Side-chain replacements in a nanobody directed at glycine cleavage system protein H

Target, protein H from Limosilactobacillus (possibly a single domain of it): MKTMDEYDDWWLVKEPSQEGTMVTIGFLSSRIQEWGHLLFLDLPMVGAILNRGDLFVSIEAANAITFSASPVTGKIIAINPALNGWVNHQASGSDWLMKLLIKD

Starting nanobody: DVQLVESGGGLVQPGGSLRLSCAASESILPIRTMAWYRQGPGEQRELVAVINRYGVTDYADSVKGRFTISRDNAKNMVYLLMSNLRPEDTAVYYCNRWYNGPWGQGTQVTVSS

Backbone model:
Amino acid sequence: MKTMDEYDDWWLVKEPSQEGTMVTIGFLSSRIQEWGHLLFLDLPMVGAILNRGDLFVSIEAANAITFSASPVTGKIIAINPALNGWVNHQASGSDWLMKLLIKD
Amino acid sequence: DVQLVESGGGLVQPGGSLRLSCAASESILPIRTMAWYRQGPGEQRELVAVINRYGVTDYADSVKGRFTISRDNAKNMVYLLMSNLRPEDTAVYYCNRWYNGPWGQGTQVTVSS
Repeated sequence: MKTMDEYDDWWLVKEPSQEGTMVTIGFLSSRIQEWGHLLFLDLPMVGAILNRGDLFVSIEAANAITFSASPVTGKIIAINPALNGWVNHQASGSDWLMKLLIKD
Repeated sequence: DVQLVESGGGLVQPGGSLRLSCAASESILPIRTMAWYRQGPGEQRELVAVINRYGVTDYADSVKGRFTISRDNAKNMVYLLMSNLRPEDTAVYYCNRWYNGPWGQGTQVTVSS
């Protein structure tokens, strides 16, 4: 069963999987509106283990250069290739950024 | 294949200071966010400080106001100036390119009275 939630800069959608809970995250539309269109994202690699509250992404946008903290503790299992590095399109709050496997 | 070598650790008393250094084998630093991490005994590696390619920084709450990350791109160096050290800062400190670059051996910092 999918659930959607919000934490800090992020929306989250949780889904069950064979290995635990998969969480898909992306930026809230309100944050993108504040920062302006995304220009460059410096992301961790697949396999990185994140702790909730630790900074993990560097954001370069039209009106902001900042960082964001992880909304979950878990392992990155997928990254949206369109949002890794130079962002060559107008990203929105509906774009997923990465998927993580979390411990239940 | 960028190699990262940490140095500058040691034994200090509470309230003391150390400066850690991270030497990169190639000039990759001007492009990437660099970070310091630490791992205490039996603990997970945790982020301490970050610096992006424009020199914008941020810190874990536990070290804000005490630690300063900086970079010298001409020398391929990243630094961590640690002030007002506490026993809970005892850890092996690692420099890395955002979680998943190659990890070095780290440099041990021990804060003990």

The site is largely made of strands. Target Leu55, Phe56, Val57 and Phe67 offer a hydrophobic surface, accompanied by acidic Asp42 and Glu60 and the loop bearing Pro44 and Met45. The nanobody initially meets Asp42 with CDR1, Glu60, Ile65 and Phe67 with CDR2, and the region around Pro44 and Phe56 with CDR3. Numbering is sequential along each chain, not by an antibody scheme.

All structures and binding effects here come from computation, not experiment. Every replacement is made in the nanobody, starting from the best design so far, called the parent sequence.

(1) The Met34Val/Tyr99Trp variant shows better predicted binding and becomes the parent sequence. In CDR3, Trp99 keeps the tyrosine's contacts with target Pro44, Leu50 and Phe56 and its hydrogen bond to the Leu55 backbone, while exchanging Ala48 for Asp54. The larger ring may cover this patch better. Position 34 in CDR1 makes no steady contact, although an indirect contribution remains possible.

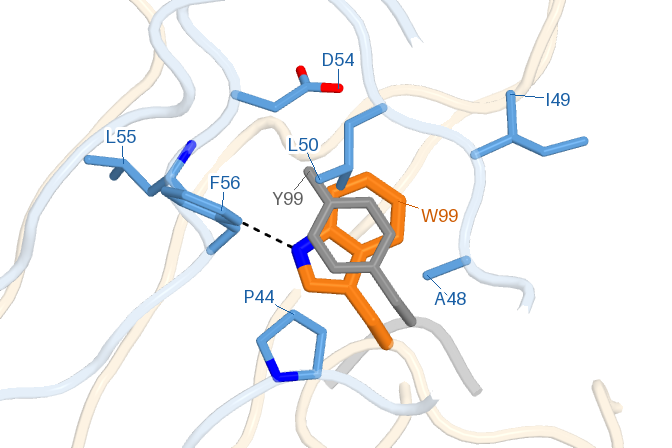
Tyr99Trp near target Pro44, Leu50, Asp54 and Phe56, with the old side chain gray, the new one orange and target residues blue. Throughout, dashed lines are the polar contacts of just the one model drawn; the discussion ignores those that don't recur across predictions.

(2) The computed annotation for Leu29Ser/Asp58Glu/Trp98Asn is affinity-reducing. Trp98 in CDR3 lies against target Leu43, Pro44, Leu55, Val57 and Phe67 and hydrogen-bonds to the Asp42 and Phe56 backbone. The small, polar asparagine only grazes Pro44 and Met45, which probably explains the loss. Position 29 stays off the interface, and Glu58 keeps the aspartate's partners.

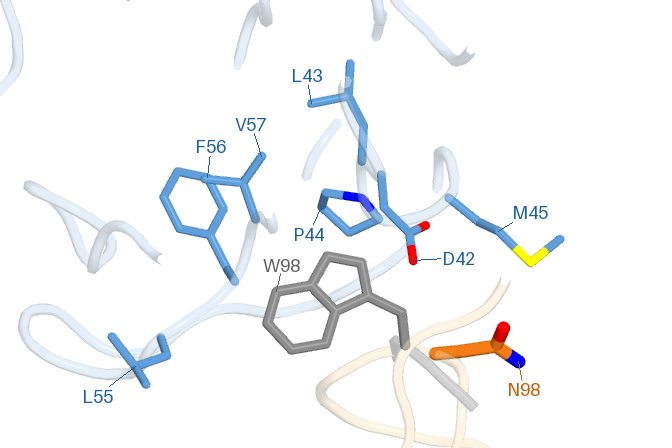
Trp98Asn beside target Asp42, Pro44, Leu55 and Phe56.

(3) Against the parent sequence, the Arg32Lys/Val56Asp/Asp58Asn variant loses on predicted affinity. Arg32 in CDR1 contacts target Phe40 and forms a salt bridge with Glu60, whereas lysine merely brushes Asp42. In CDR2, Asp56 largely gives up the valine's contact with target Ile65 and Phe67, nonpolar partners ill suited to a carboxylate. Asn58 preserves existing contacts. Either loss could contribute.

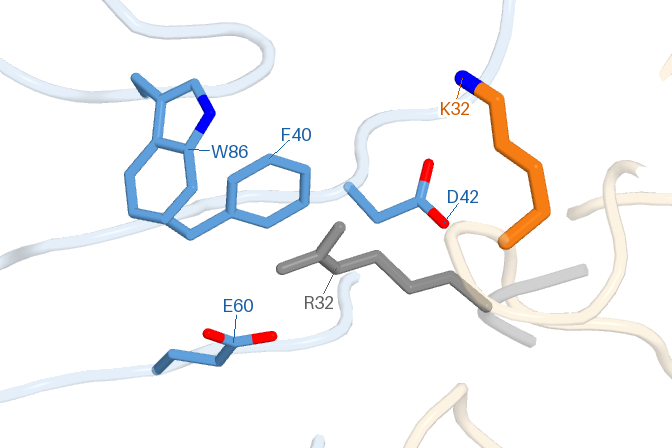
Arg32Lys with target Phe40, Asp42 and Glu60.

(4) Variant Arg32Trp/Arg53Tyr is annotated as roughly affinity-preserving in the model. Trp32 forfeits the salt bridge but rests against target Phe40, Asp42 and Ser58, while Tyr53 in CDR2 loses the arginine's marginal contact with Glu60. New hydrogen bonds, from binder Thr33 and Trp98 to target Ser58 and from binder Asn100 to the Met45 backbone, may compensate. The parent sequence stands.

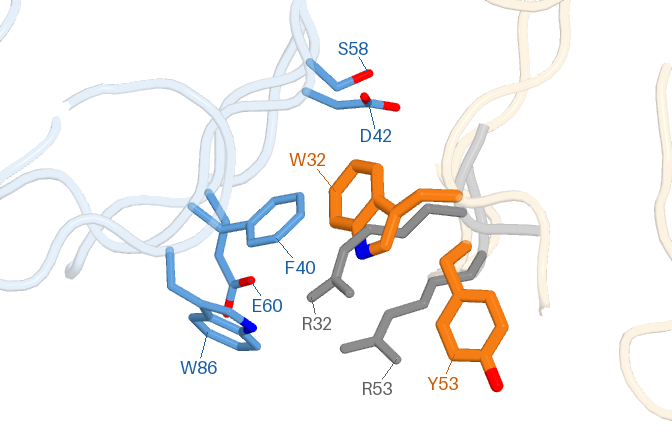
Arg32Trp and Arg53Tyr near target Phe40, Asp42, Ser58 and Glu60.

(5) The Trp98Asp/Trp99Arg variant shows much poorer predicted binding. No reliable complex emerges, so new contacts cannot be described. Both CDR3 rings around target Pro44 and Phe56 give way to charged groups, which are presumably costly to bury on so hydrophobic a surface.

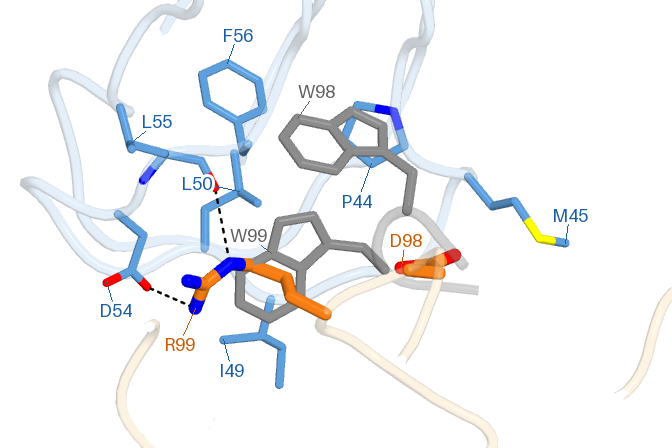
Trp98Asp and Trp99Arg with target Pro44, Leu50, Leu55 and Phe56.

(6) For Pro30Ser, the predicted annotation is essentially affinity-neutral. Neither residue at this CDR1 position steadily touches the target. Binder Asn100 gains a hydrogen bond to the target Met45 backbone without evident benefit, and the replacement is not retained.

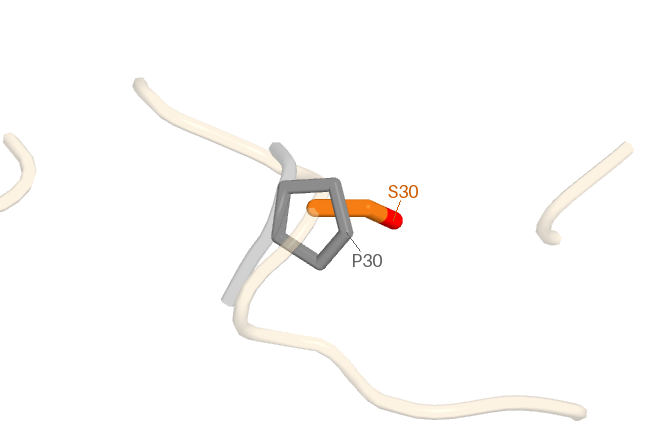
Pro30Ser, with the old binder laid onto the new pose and no target residue close enough to draw.

(7) Compared with the parent sequence, Arg32Lys/Thr57Leu loses on computed affinity. Lys32 retains target Phe40 but not the Glu60 salt bridge, so charge alone does not reproduce arginine's contacts. Position 57 in CDR2 only skims target Phe67 with either side chain, and binder Trp98 loses Pro44. The responsible replacement is not isolated.

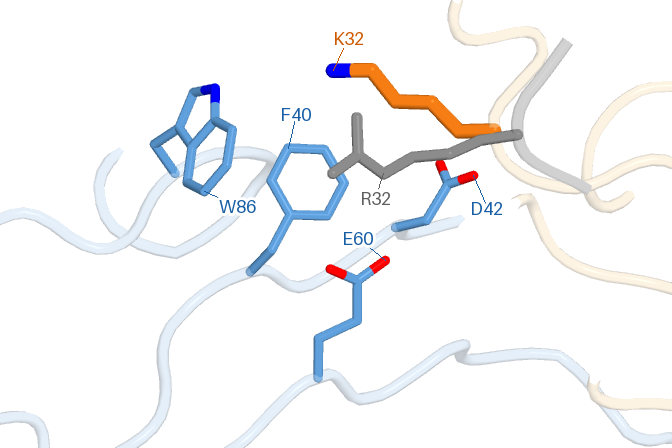
Arg32Lys among target Phe40, Asp42, Glu60 and Trp86.

(8) Variant Thr33Tyr/Val56Trp is predicted to be strongly affinity-lowering. The nanobody cannot be placed with confidence. In the parent sequence, Thr33 in CDR1 hydrogen-bonds to target Asp42, and Val56 sits against target Ile65 and Phe67. Large rings may simply not fit where these compact residues lie.

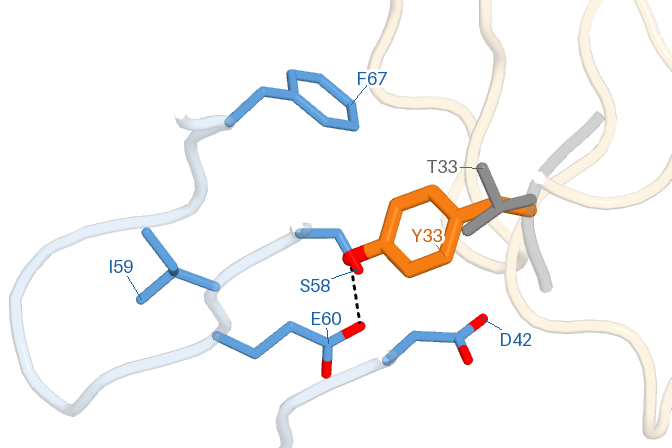
Thr33Tyr near target Asp42, Ser58 and Phe67.

(9) The Asp58Phe/Trp99Ile variant shows poorer modelled binding. Phe58 finds no partners beyond the aspartate's, target Leu55 and Phe67. Ile99 touches target Pro44, Ala48, Ile49 and Leu50 but abandons Asp54, Phe56 and the Leu55 backbone hydrogen bond, suggesting that hydrophobicity alone is insufficient here. Binder Trp98 also loses Pro44, although Asn100 gains it and bonds to the Met45 backbone.

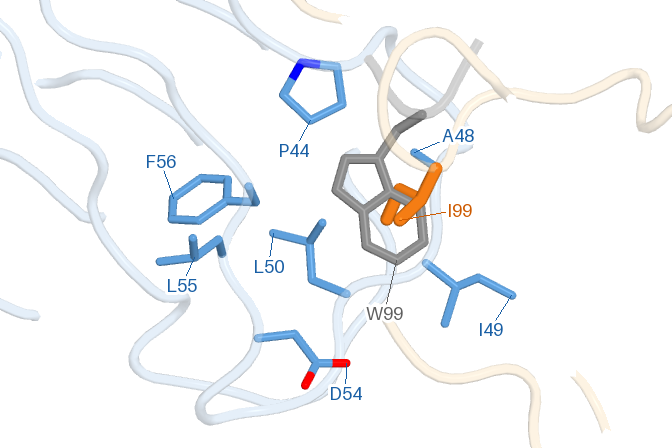
Trp99Ile with target Pro44, Ala48, Ile49, Leu50 and Phe56.

(10) The annotation for Thr33Asn/Asn52Tyr/Asp58Leu is sharply affinity-reducing by computation. No dependable binding arrangement is found. The replacements alter the hydrogen-bonding partner of target Asp42 and enlarge CDR2 residues beside Phe67. Crowding or lost polar bonding is plausible, but the individual effects are unresolved.

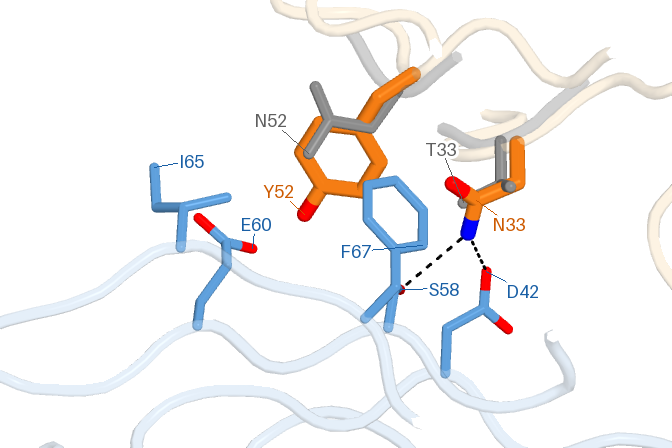
Asn52Tyr and Thr33Asn near target Asp42, Ser58 and Phe67.

(11) Against the parent sequence, Arg32Met/Asp58Glu wins on predicted affinity, and both replacements carry forward. Met32 gives up target Phe40 and the Glu60 salt bridge, only grazing Asp42, so that bridge appears dispensable. The longer Glu58 still meets target Leu55 and Phe67, and binder Asn100 bonds to the Met45 backbone. These contacts do not readily explain the gain.

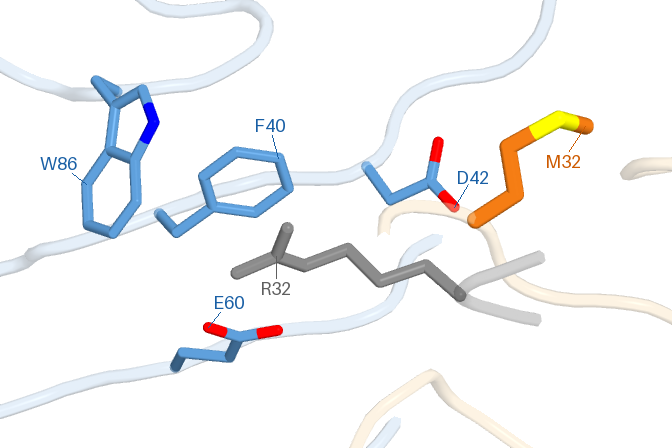
Arg32Met with target Phe40, Asp42 and Glu60.

(12) Variant Trp98Gln/Trp99Tyr is annotated in the prediction as severely affinity-lowering. It yields no trustworthy complex. Since tyrosine occupies position 99 in the starting design, suspicion falls mainly on Gln98, which lacks the broad ring that covers target Leu55, Phe56, Val57 and Phe67.

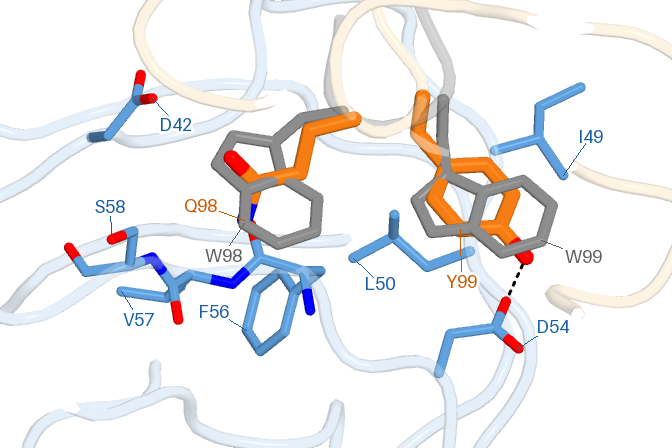
Trp98Gln and Trp99Tyr beside target Asp42, Leu50, Phe56 and Val57.

(13) The Tyr54Ile variant shows better predicted binding and becomes the parent sequence. In CDR2, tyrosine touches target Glu60 and Ile65, whereas isoleucine here contacts Ile65 alone; binder framework Leu47 also gains target Leu55. This lone replacement suggests that a compact aliphatic side chain suits the nonpolar Ile65 better than a phenol does.

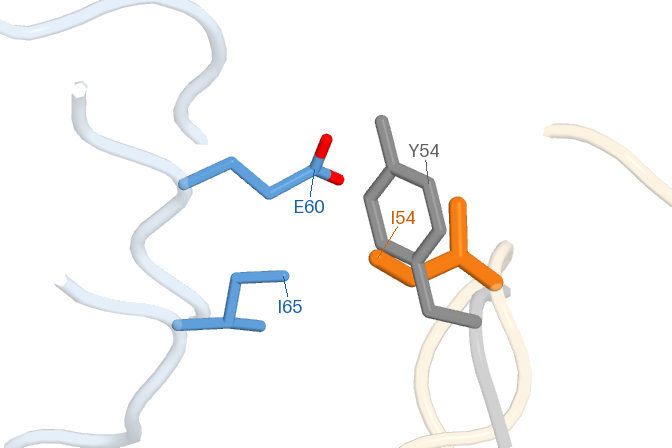
Tyr54Ile next to target Glu60 and Ile65.

(14) For Pro30Ser/Met32Arg/Asn100Ile, the computed annotation is affinity-enhancing, and all three carry forward. The restored Arg32 lies against target Phe40 and Asp42. In CDR3, Ile100 trades the hydrogen bond to the target Met45 backbone for wider nonpolar contact with Met45, Gly47 and Ala48. Ser30 remains off the interface and is neutral alone in design 6, so the other two probably account for the gain.

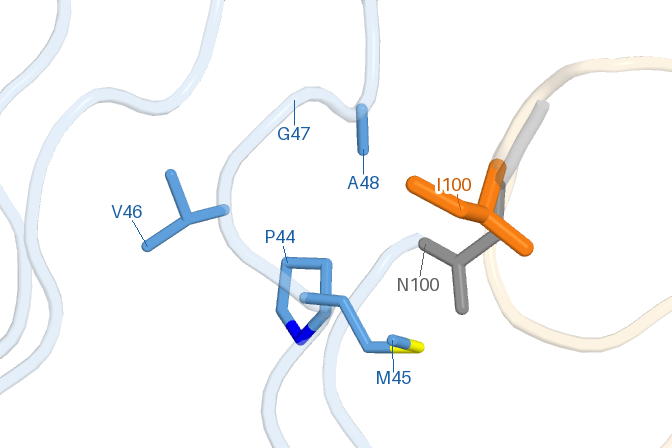
Asn100Ile along target Met45, Gly47 and Ala48.

(15) Relative to the parent sequence, Arg53Thr/Thr57Val loses heavily on predicted affinity. Arg53 now contacts target Phe40 and Trp86 and forms a salt bridge with Glu60; the short threonine makes no steady contact. This deeper engagement may explain why removing Arg53 is tolerated in design 4 but not here. Val57 stays peripheral, while binder Val56 gains target Phe67 and Trp99 loses target Phe56.

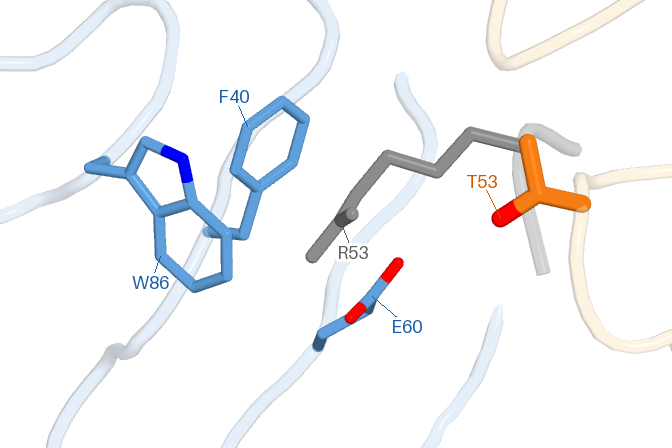
Arg53Thr with target Phe40, Glu60 and Trp86.

(16) Variant Val50Ile/Arg97His is annotated as markedly affinity-lowering in the model. Ile50 in CDR2 adds target Leu55 to the valine's Phe67 contact, and position 97 in CDR3 still only brushes Met45. Elsewhere, however, both binder tryptophans lose interactions with target Phe56, and framework Gln44 loses its hydrogen bond to target Asn51. Either replacement may displace CDR3.

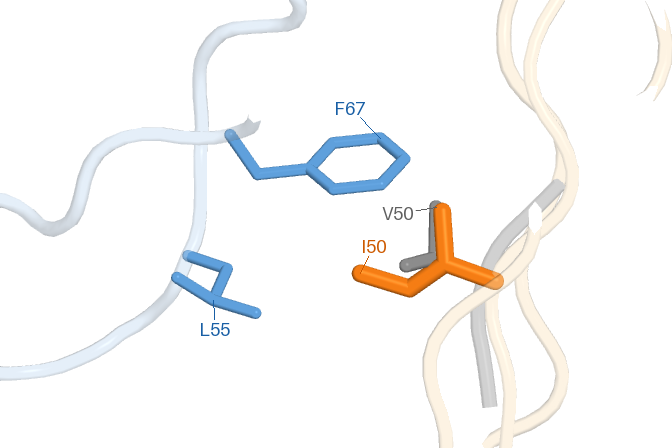
Val50Ile beside target Leu55 and Phe67.

The best nanobody overall is design 14: DVQLVESGGGLVQPGGSLRLSCAASESILSIRTVAWYRQGPGEQRELVAVINRIGVTEYADSVKGRFTISRDNAKNMVYLLMSNLRPEDTAVYYCNRWWIGPWGQGTQVTVSS

It differs from the start by Pro30Ser, Met34Val, Tyr54Ile, Asp58Glu, Tyr99Trp and Asn100Ile. Its predicted binding is far better, and its interface is modelled with confidence.

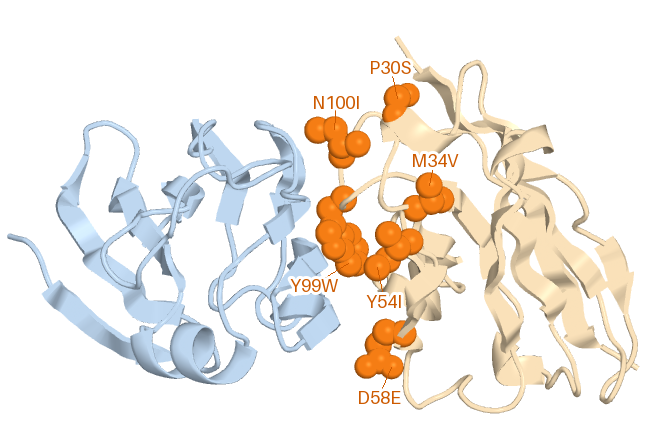
The whole final complex, with the target pale blue, the binder pale orange and side chains that differ from the start as orange spheres.

The predictions favor a hydrophobic CDR3: Trp98 across target Leu55, Phe56, Val57 and Phe67, Trp99 against Leu50 and Phe56, both hydrogen-bonding to the target backbone, and probably an aliphatic residue at 100 beside Met45. Around target Ile65 and Phe67 they favor compact binder residues, namely Val50, Asn52, Ile54 and Val56, with glutamate accommodated at 58. The acidic part of the site suits binder Thr33 at Asp42 and the long, cationic Arg53 at Glu60, while position 32 is more permissive.

The predictions disfavor polar or charged residues at 98, loss of the ring at 99, lysine at 32, shortening of an engaged Arg53, and added bulk at 33, 50, 52 or 56. Each of these cautions rests on combined replacements and so remains an inference.